The most distinctive feature of this site was a tryptophan on a helix of the target, a broad aromatic surface that a binder could cover. Around it lay greasy valine, leucine and isoleucine side chains, a pair of asparagines, and a rim of charged lysines and glutamates. The target was a putative cap-binding subunit of translation initiation factor 4F from the tick Ixodes, a member of the family that recognizes the cap of messenger RNA. Every structure and every outcome below was computed by a model, and none was measured in a laboratory.

Target sequence: MADSDGDGFEDATQVQINHTDHDGFADLQVDFAEEISVPLQTKWTFWVDKTESRGISAAQYEANLKKIYTVNTVQGFWAVFNNIPDVAELKLRYTYHLMRGDRRPLWEDAGNRRGGTWRVKCSKRDSPLVWKELLLAAIGEQFTEDVAQGDEVCGVSVCVRDKDDILQIWNVDSRLSEGSTVLSKAHRLLPNVSFLAEFYKREYGLLCDFRASTL

Starting binder, a 65-residue minibinder: MSEWKELLFKALRDNFPFDDEEFREEFEEYRKAFLKALESGSDEDYEDILAELEESYRRVLFLLR

Here is the predicted structure of the unmutated complex.
Amino acid sequence: MADSDGDGFEDATQVQINHTDHDGFADLQVDFAEEISVPLQTKWTFWVDKTESRGISAAQYEANLKKIYTVNTVQGFWAVFNNIPDVAELKLRYTYHLMRGDRRPLWEDAGNRRGGTWRVKCSKRDSPLVWKELLLAAIGEQFTEDVAQGDEVCGVSVCVRDKDDILQIWNVDSRLSEGSTVLSKAHRLLPNVSFLAEFYKREYGLLCDFRASTL
Amino acid sequence: MSEWKELLFKALRDNFPFDDEEFREEFEEYRKAFLKALESGSDEDYEDILAELEESYRRVLFLLR
Repeated sequence: MADSDGDGFEDATQVQINHTDHDGFADLQVDFAEEISVPLQTKWTFWVDKTESRGISAAQYEANLKKIYTVNTVQGFWAVFNNIPDVAELKLRYTYHLMRGDRRPLWEDAGNRRGGTWRVKCSKRDSPLVWKELLLAAIGEQFTEDVAQGDEVCGVSVCVRDKDDILQIWNVDSRLSEGSTVLSKAHRLLPNVSFLAEFYKREYGLLCDFRASTL
Repeated sequence: MSEWKELLFKALRDNFPFDDEEFREEFEEYRKAFLKALESGSDEDYEDILAELEESYRRVLFLLR
């Protein structure tokens, strides 16, 4: 579907110079910025939503979901991350998402229906750090060996709640979540954070394996 | 895990270009405006702040050249 480079194909078609191994408009490849930019494996899109309403329609839920920006380089990621409010500044019931490609953080979308989320609960003091570290691991492709073949981490979310916050790591196939080491990897990346609870939630079928992070 | 993924992860952690105090102050003002627009519930205010994000994003990338 979408080409991963996102260089934007303009027409003008440039084939005489460089063969079209890319979908791309070749003239932009000579930009100096591309030589110093570090590409991400895929594009990733930031989203924000308001999750305060219960019992709202799917259309109303979609209306509360707002796209922020799509990034495809290390530099682009930081340019956006540093320009949006920190998790600690968000009011109750707001949620940030960073989703792979153009994926929307909507459970009813066909691409998400068979997936689910690993969820961890952490203090409000820790949630900004956990959010950042999980984002870096996701866009840095650090979970590749922690999921089963055929599965993929496709998003990370941070949900601001009343007492403690909830971090979510999305995968594409909930049937492949059993036996994964995604949460073990998260613990290794965040050794000084106390995860107050952790579990997996299927988006379809509503199967949850709750594991409290009890001391 | 492939070596290029480890290099990517390391590059992400090197905290690319935003330790500069000048950028930090500008980002702080923008983030306050972003939060205000988000809390207003106004789609027009949100679109305005997103246009400012896009402009700021392009300026940051220009400075990184």

The tryptophan was the target's Trp78. The starting binder was a bundle of three helices: Phe16, in the loop after helix 1, lay on Trp78, and the backbone of Leu12 in helix 1 hydrogen-bonded to it. Helix 2 ran past the target's Asn82, Asn83 and Pro85, and helix 3 past Tyr69 and Ala79. This design was the first reference; each mutant was compared with the reference of its moment and replaced it only if it ranked better.

The first mutant carried Met1→Gln at the start of the chain, with Leu8→Asp and Leu12→Val in helix 1. It ranked worse, and the reference stayed. Leu8 had rested on the target's Gly140, and Leu12 had filled a greasy patch of Val74, Leu136 and Ile139; Met1 had held no steady contact. The model could not place the mutant reliably, so no new contacts could be read. A likely reason is that a charged aspartate and a smaller valine covered this apolar surface less well.

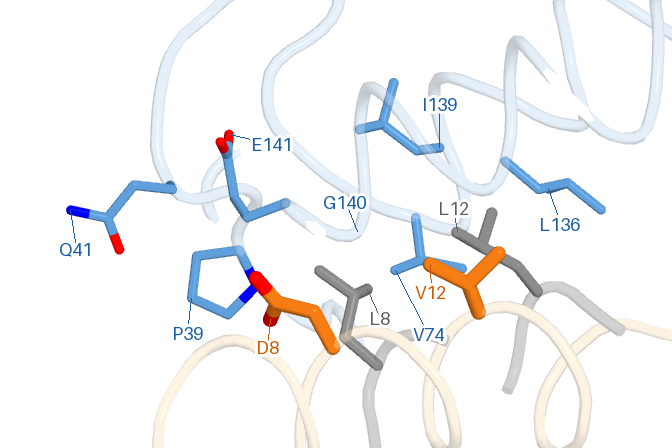
This close-up shows Leu8→Asp and Leu12→Val near target residues Val74, Leu136, Ile139 and Gly140, with old side chains gray, new ones orange and the target's residues blue. Here and below, any dashes link polar atoms that lie close in one sampled model; the description keeps to bonds found in a majority of the models.

The next mutant combined Lys5→Arg in helix 1 with Phe34→Met in helix 2. It underperformed in silico and was dropped. Lys5 had lain against the target's Glu141 and hydrogen-bonded to Thr144, while Phe34 had covered Ile68, Ile84 and Pro85. The mutant had no trustworthy pose. Arginine kept the positive charge, so lost charge cannot explain the fall; methionine's lack of an aromatic ring may have contributed.

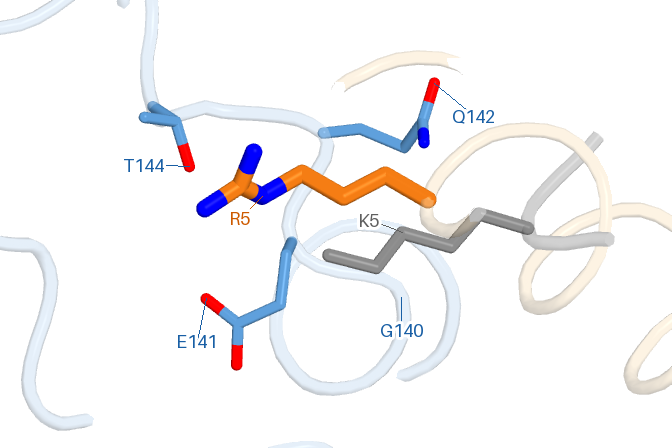
This close-up shows Lys5→Arg beside target residues Glu141, Gln142 and Thr144.

Another mutant joined Phe16→Gln in the loop, Leu53→Ile in helix 3 and Phe62→Val near the end of helix 3. It ranked better and became the reference. Gln16 still lay on the target's Trp78, Ile53 touched Ala79 as well as Asn83, and Val62 merely grazed Ile36. The binder also shifted: Leu38 gained a backbone hydrogen bond to Tyr94, and Glu47 and Leu50 reached Tyr69, while Arg31 lost its contacts with Asn82, Ile84 and Pro85. The contacts did not show which substitution helped.

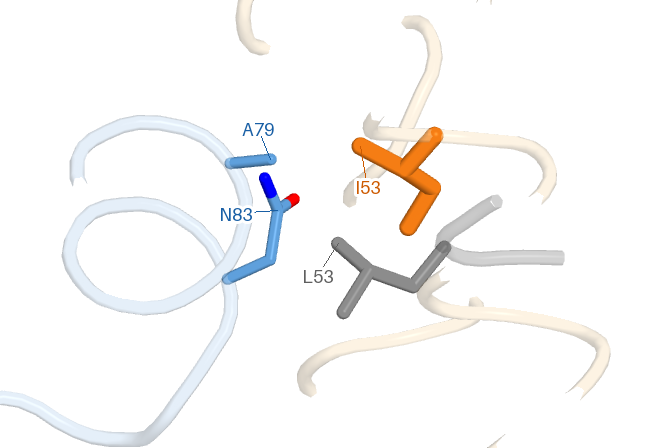
This close-up shows Leu53→Ile near target residues Ala79 and Asn83, with the old binder laid onto the new pose.

Arg13→Tyr in helix 1 was then paired with Arg58→Val in helix 3. Predicted affinity fell, and the reference held. Arg13 had formed a salt bridge with the target's Glu133, and Arg58 had lain on Gln75. No reliable pose emerged for the mutant. Tyrosine carries no positive charge to pair with Glu133, which probably counted against it, though Arg58 changed too.

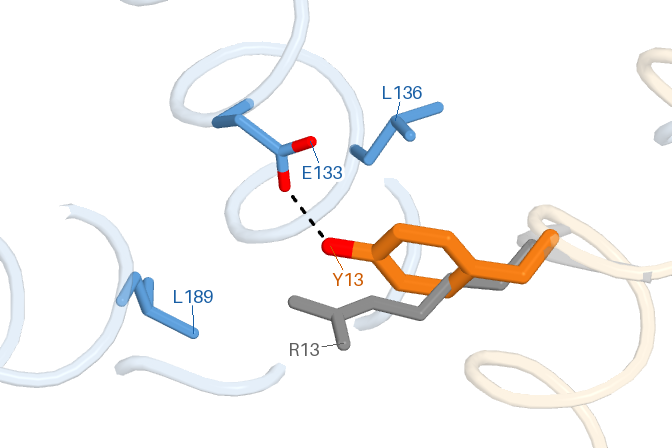
This close-up shows Arg13→Tyr near target residues Glu133, Leu136 and Leu189.

Glu6→Asn in helix 1 and Glu39→Trp in helix 2 came next. Together they were predicted to be damaging, and neither was kept. Glu6 had only grazed the target's Gln142, whereas Glu39 had lain along Lys91. The mutant's placement was again too uncertain to read. Tryptophan offered Lys91 no negative charge, a plausible cost.

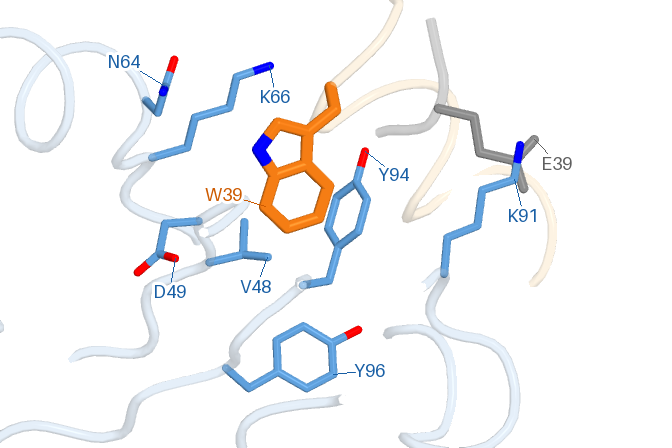
This close-up shows Glu39→Trp near target residues Lys91, Tyr94 and Lys66, with the mutant laid onto the earlier design's pose.

The following mutant carried Trp4→Ala in helix 1 with Arg58→Lys and Leu61→Lys in helix 3. It was predicted to be tolerated, ranking about level, so the reference did not change. All three positions lost their contacts: Trp4 with the target's Gln41 and Glu141, and Arg58 and Leu61 with Gln75. The binder shifted, and Met1 gained contacts with Gln142 and Glu145 while Ala11 met Val38. These new contacts may have offset the losses.

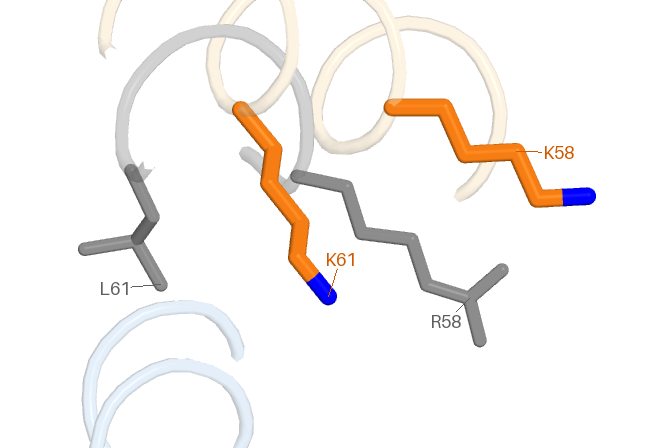
This close-up shows Arg58→Lys and Leu61→Lys, with the old binder laid onto the new pose and no target residue close enough to be drawn.

Tyr30→Asn in helix 2 was combined with Val60→Gln in helix 3. Predicted affinity rose sharply, and this mutant became the reference. Neither original side chain had held a steady contact. Asn30 now hydrogen-bonded to the target's Asn83, and Gln60 lay against Ala79. The pose moved as well: Phe27 settled on Asn82 and Met1 reached Gln142 and Glu145, while Glu47, Leu50 and Ala51 left Tyr69. Polar side chains probably suited the polar surroundings of Asn83, but the two substitutions were never separated.

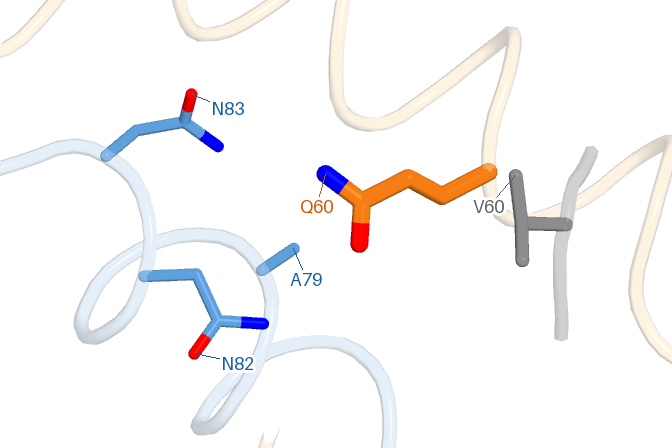
This close-up shows Val60→Gln near target residues Ala79, Asn82 and Asn83, with the old binder laid onto the new pose.

Gln16→Met in the loop, Leu38→Pro in helix 2 and Glu54→Asp in helix 3 were made together. This mutant ranked far worse and was set aside. Gln16 had covered the target's Trp78, Leu38 had sat between Val48 and Tyr94, and Glu54 had touched Tyr69. The model lost confidence in the whole arrangement. Proline fits poorly within a helix, so Leu38→Pro is a reasonable suspect, though not a proven one.

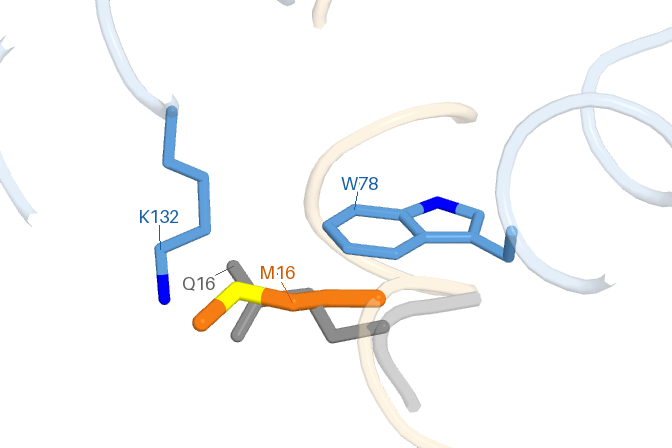
This close-up shows Gln16→Met near target residues Trp78 and Lys132.

Phe27→Val in helix 2 came with Tyr46→Arg in helix 3. The pair ranked worse, leaving the reference in place. Val27 only skimmed the target's Asn82 and Asn83, which Phe27 had covered. Arg46 kept both of Tyr46's contacts, lying on Lys66 and hydrogen-bonding to the backbone of Lys67. Even so, it placed a positive charge beside a lysine, which may have hurt alongside the thinner packing at position 27.

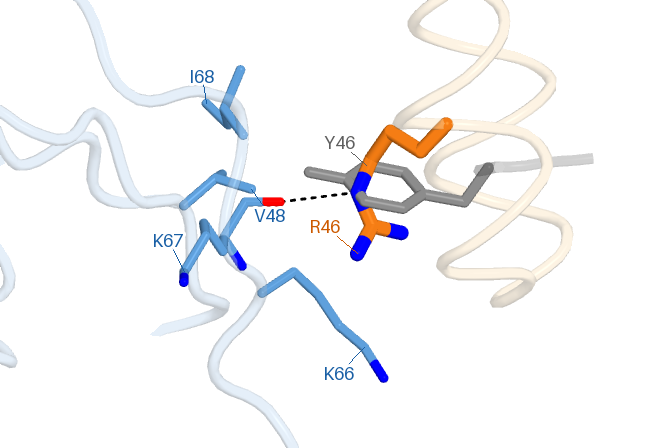
This close-up shows Tyr46→Arg near target residues Val48, Lys66, Lys67 and Ile68.

Phe27→Ser was then tried with Leu38→Asp, both in helix 2. Predicted affinity fell steeply, and the reference remained. Ser27 exchanged broad packing for a hydrogen bond to the target's Asn83. Asp38 hydrogen-bonded to Tyr94 but lost Val48. New hydrogen bonds evidently did not rescue the design; a charged aspartate was probably a poor substitute for leucine beside Val48.

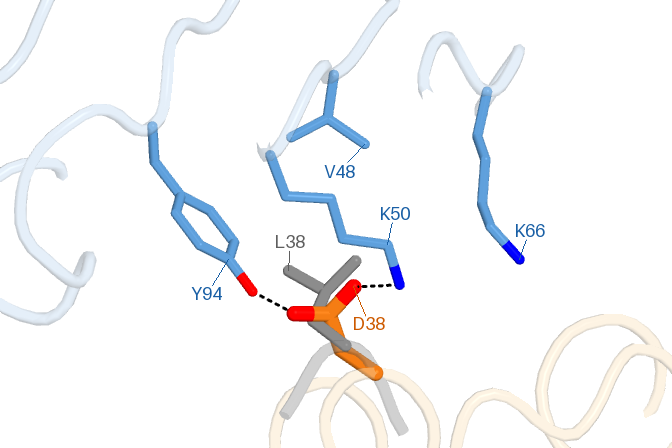
This close-up shows Leu38→Asp near target residues Val48, Lys66 and Tyr94.

Arg31→Lys in helix 2 and Tyr57→Glu in helix 3 formed the next pair. They left the ranking essentially unchanged and were not adopted. Lys31 still lay on the target's Ile84 and Pro85 but gave up Asn82 and Asn83; Glu57 kept Ala79 but lost Gly76. Lysine preserved the positive charge and some packing, which may be why the exchange was tolerated.

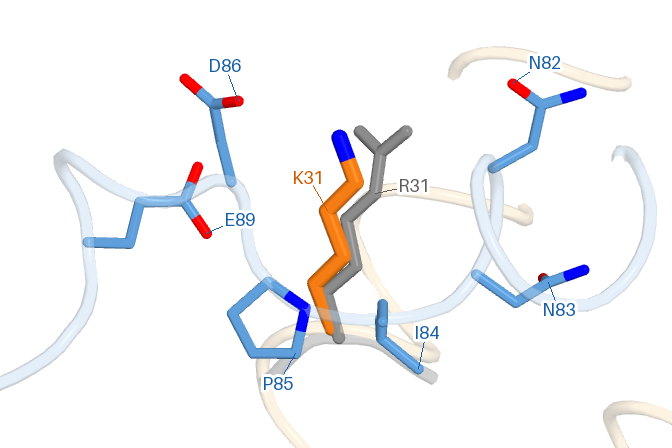
This close-up shows Arg31→Lys near target residues Asn82, Asn83, Ile84 and Pro85.

Tyr46→Trp and Glu47→Gln, neighbors in helix 3, came next. This mutant outperformed the reference in silico and replaced it. Trp46 covered the target's Val48, Lys66 and Ile68, giving up Tyr46's hydrogen bond to Lys67; position 47 touched nothing before or after. Elsewhere Phe34 reached Tyr96, and Asn15 and Gln60 gained hydrogen bonds to Gln75 and Ala79, while Met1's contacts and Asp43's salt bridge with Lys66 disappeared. Tryptophan's larger aromatic surface probably suited Val48 and Ile68, although Glu47→Gln was not tested apart.

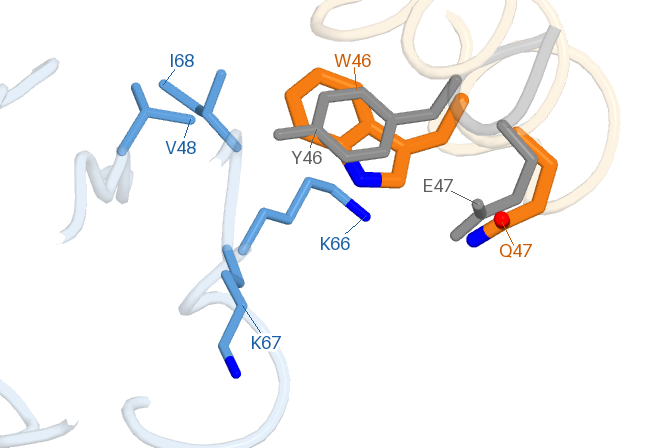
This close-up shows Tyr46→Trp and Glu47→Gln near target residues Val48, Lys66, Lys67 and Ile68.

Leu12→Trp in helix 1 was joined by Phe34→Val in helix 2. The mutant was predicted to be severely damaging and went no further. Trp12 kept the target's Val74 but lost Leu136, Ile139 and the backbone hydrogen bond to Trp78. Val34 kept only Pro85 of Phe34's four contacts. The binder shifted, and Phe9 lost Leu189. Tryptophan was probably too large for the space leucine had filled.

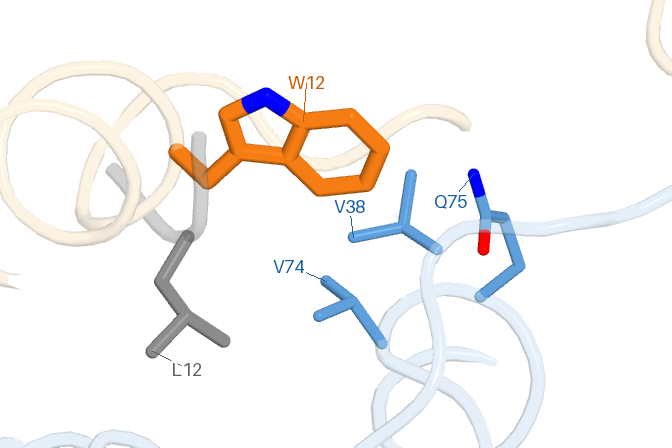
This close-up shows Leu12→Trp near target residues Val38, Val74 and Gln75, with the old binder laid onto the new pose.

Phe9→Tyr in helix 1 was grouped with Glu54→Lys and Tyr57→Glu in helix 3. Predicted affinity barely moved, and the reference stood. Tyr9 kept the target's Leu136 and Gln142 but lost Ala137 and Leu189. Lys54 still lay on Tyr69, and Glu57 hydrogen-bonded to Tyr69 while losing Val80. Tyrosine kept an aromatic ring at position 9, which may explain part of the tolerance.

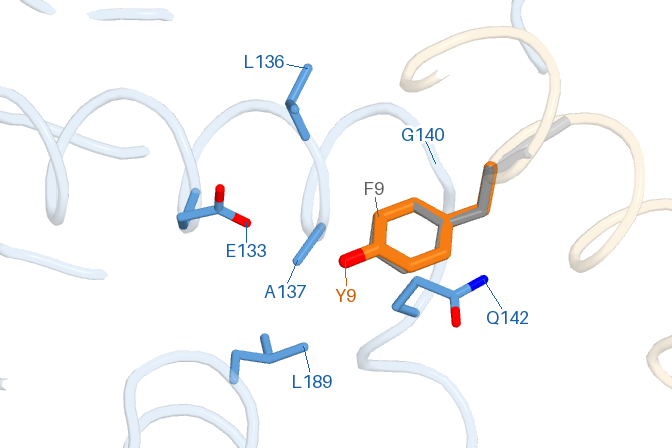
This close-up shows Phe9→Tyr near target residues Leu136, Ala137, Gln142 and Leu189.

Phe9→Tyr returned, this time with Arg31→Lys. Again the mutant ranked about level and was not carried forward. Tyr9 showed the same losses as before. Lys31 stayed on the target's Ile84 and Pro85 without Arg31's hydrogen bonds to the backbone of Asn82 and Ile84. Both substitutions preserved the general character of the side chain, a likely reason for the small effect.

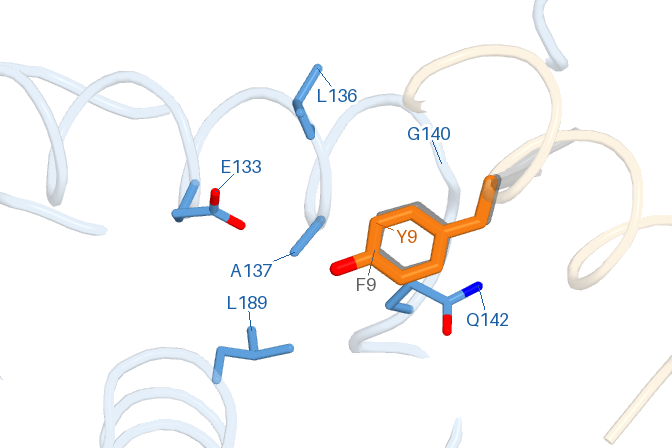
This close-up shows Phe9→Tyr, here made alongside Arg31→Lys, near target residues Leu136, Ala137, Gln142 and Leu189.

Leu7→Ile in helix 1 was tested with Arg65→Gly at the end of the chain. No meaningful change was predicted, and the reference was retained. Position 7 had no steady contact with either residue, and position 65 only brushed the target, at Glu34 and Glu35 before and Ile36 after. With so little contact at stake, a neutral result was unsurprising.

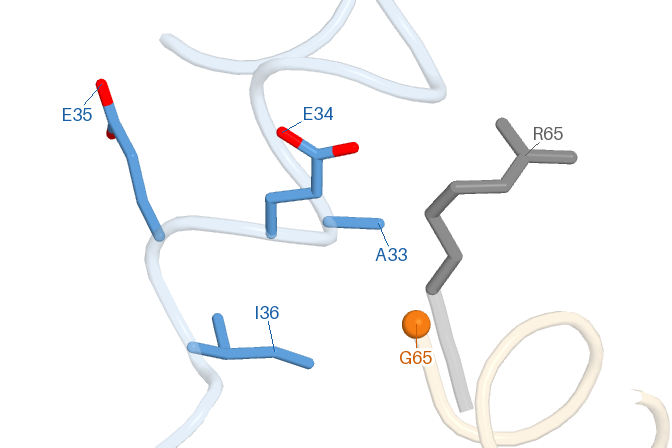
This close-up shows Arg65→Gly near target residues Glu34, Glu35 and Ile36.

The best design overall was therefore the mutant that introduced Trp46 and Gln47, which also carried Gln16, Asn30, Ile53, Gln60 and Val62. It ranked far better than the starting binder.

Final sequence: MSEWKELLFKALRDNQPFDDEEFREEFEENRKAFLKALESGSDEDWQDILAEIEESYRRQLVLLR

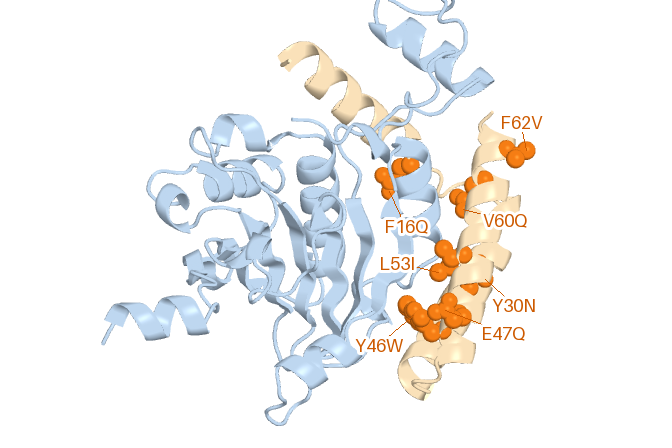
The whole final complex is shown with the target pale blue, the binder pale orange and the side chains that differ from the start as orange spheres.

What, then, did the predictions favor against this target? In helix 1, they favored leucine at position 12, against Val74, Leu136 and Ile139; both smaller valine and larger tryptophan appeared in mutants that fell, though never alone. Position 9 wanted an aromatic ring, and tyrosine served about as well as phenylalanine. A positive charge at position 13 suited Glu133.

In helix 2, bulky aromatics were favored at 27, over Asn82 and Asn83, and at 34, over Ile68, Ile84 and Pro85. Leucine was favored at 38, beside Val48 and Tyr94; proline and aspartate there accompanied the steepest falls. Those losses all came in combinations, so the blame remains shared. Position 31 accepted either arginine or lysine.

Polar residues did well at 30 and 60, near Asn83 and Ala79, and glutamine at 16 could cover Trp78. At 46, a broad aromatic was favored over Val48 and Ile68, and an added positive charge beside Lys66 was best avoided. Position 57 tolerated glutamate in two different combinations. In short, the predictions favored keeping the greasy core filled with side chains of the right size, placing polar groups near the asparagines, and not expecting a new hydrogen bond to repay lost packing.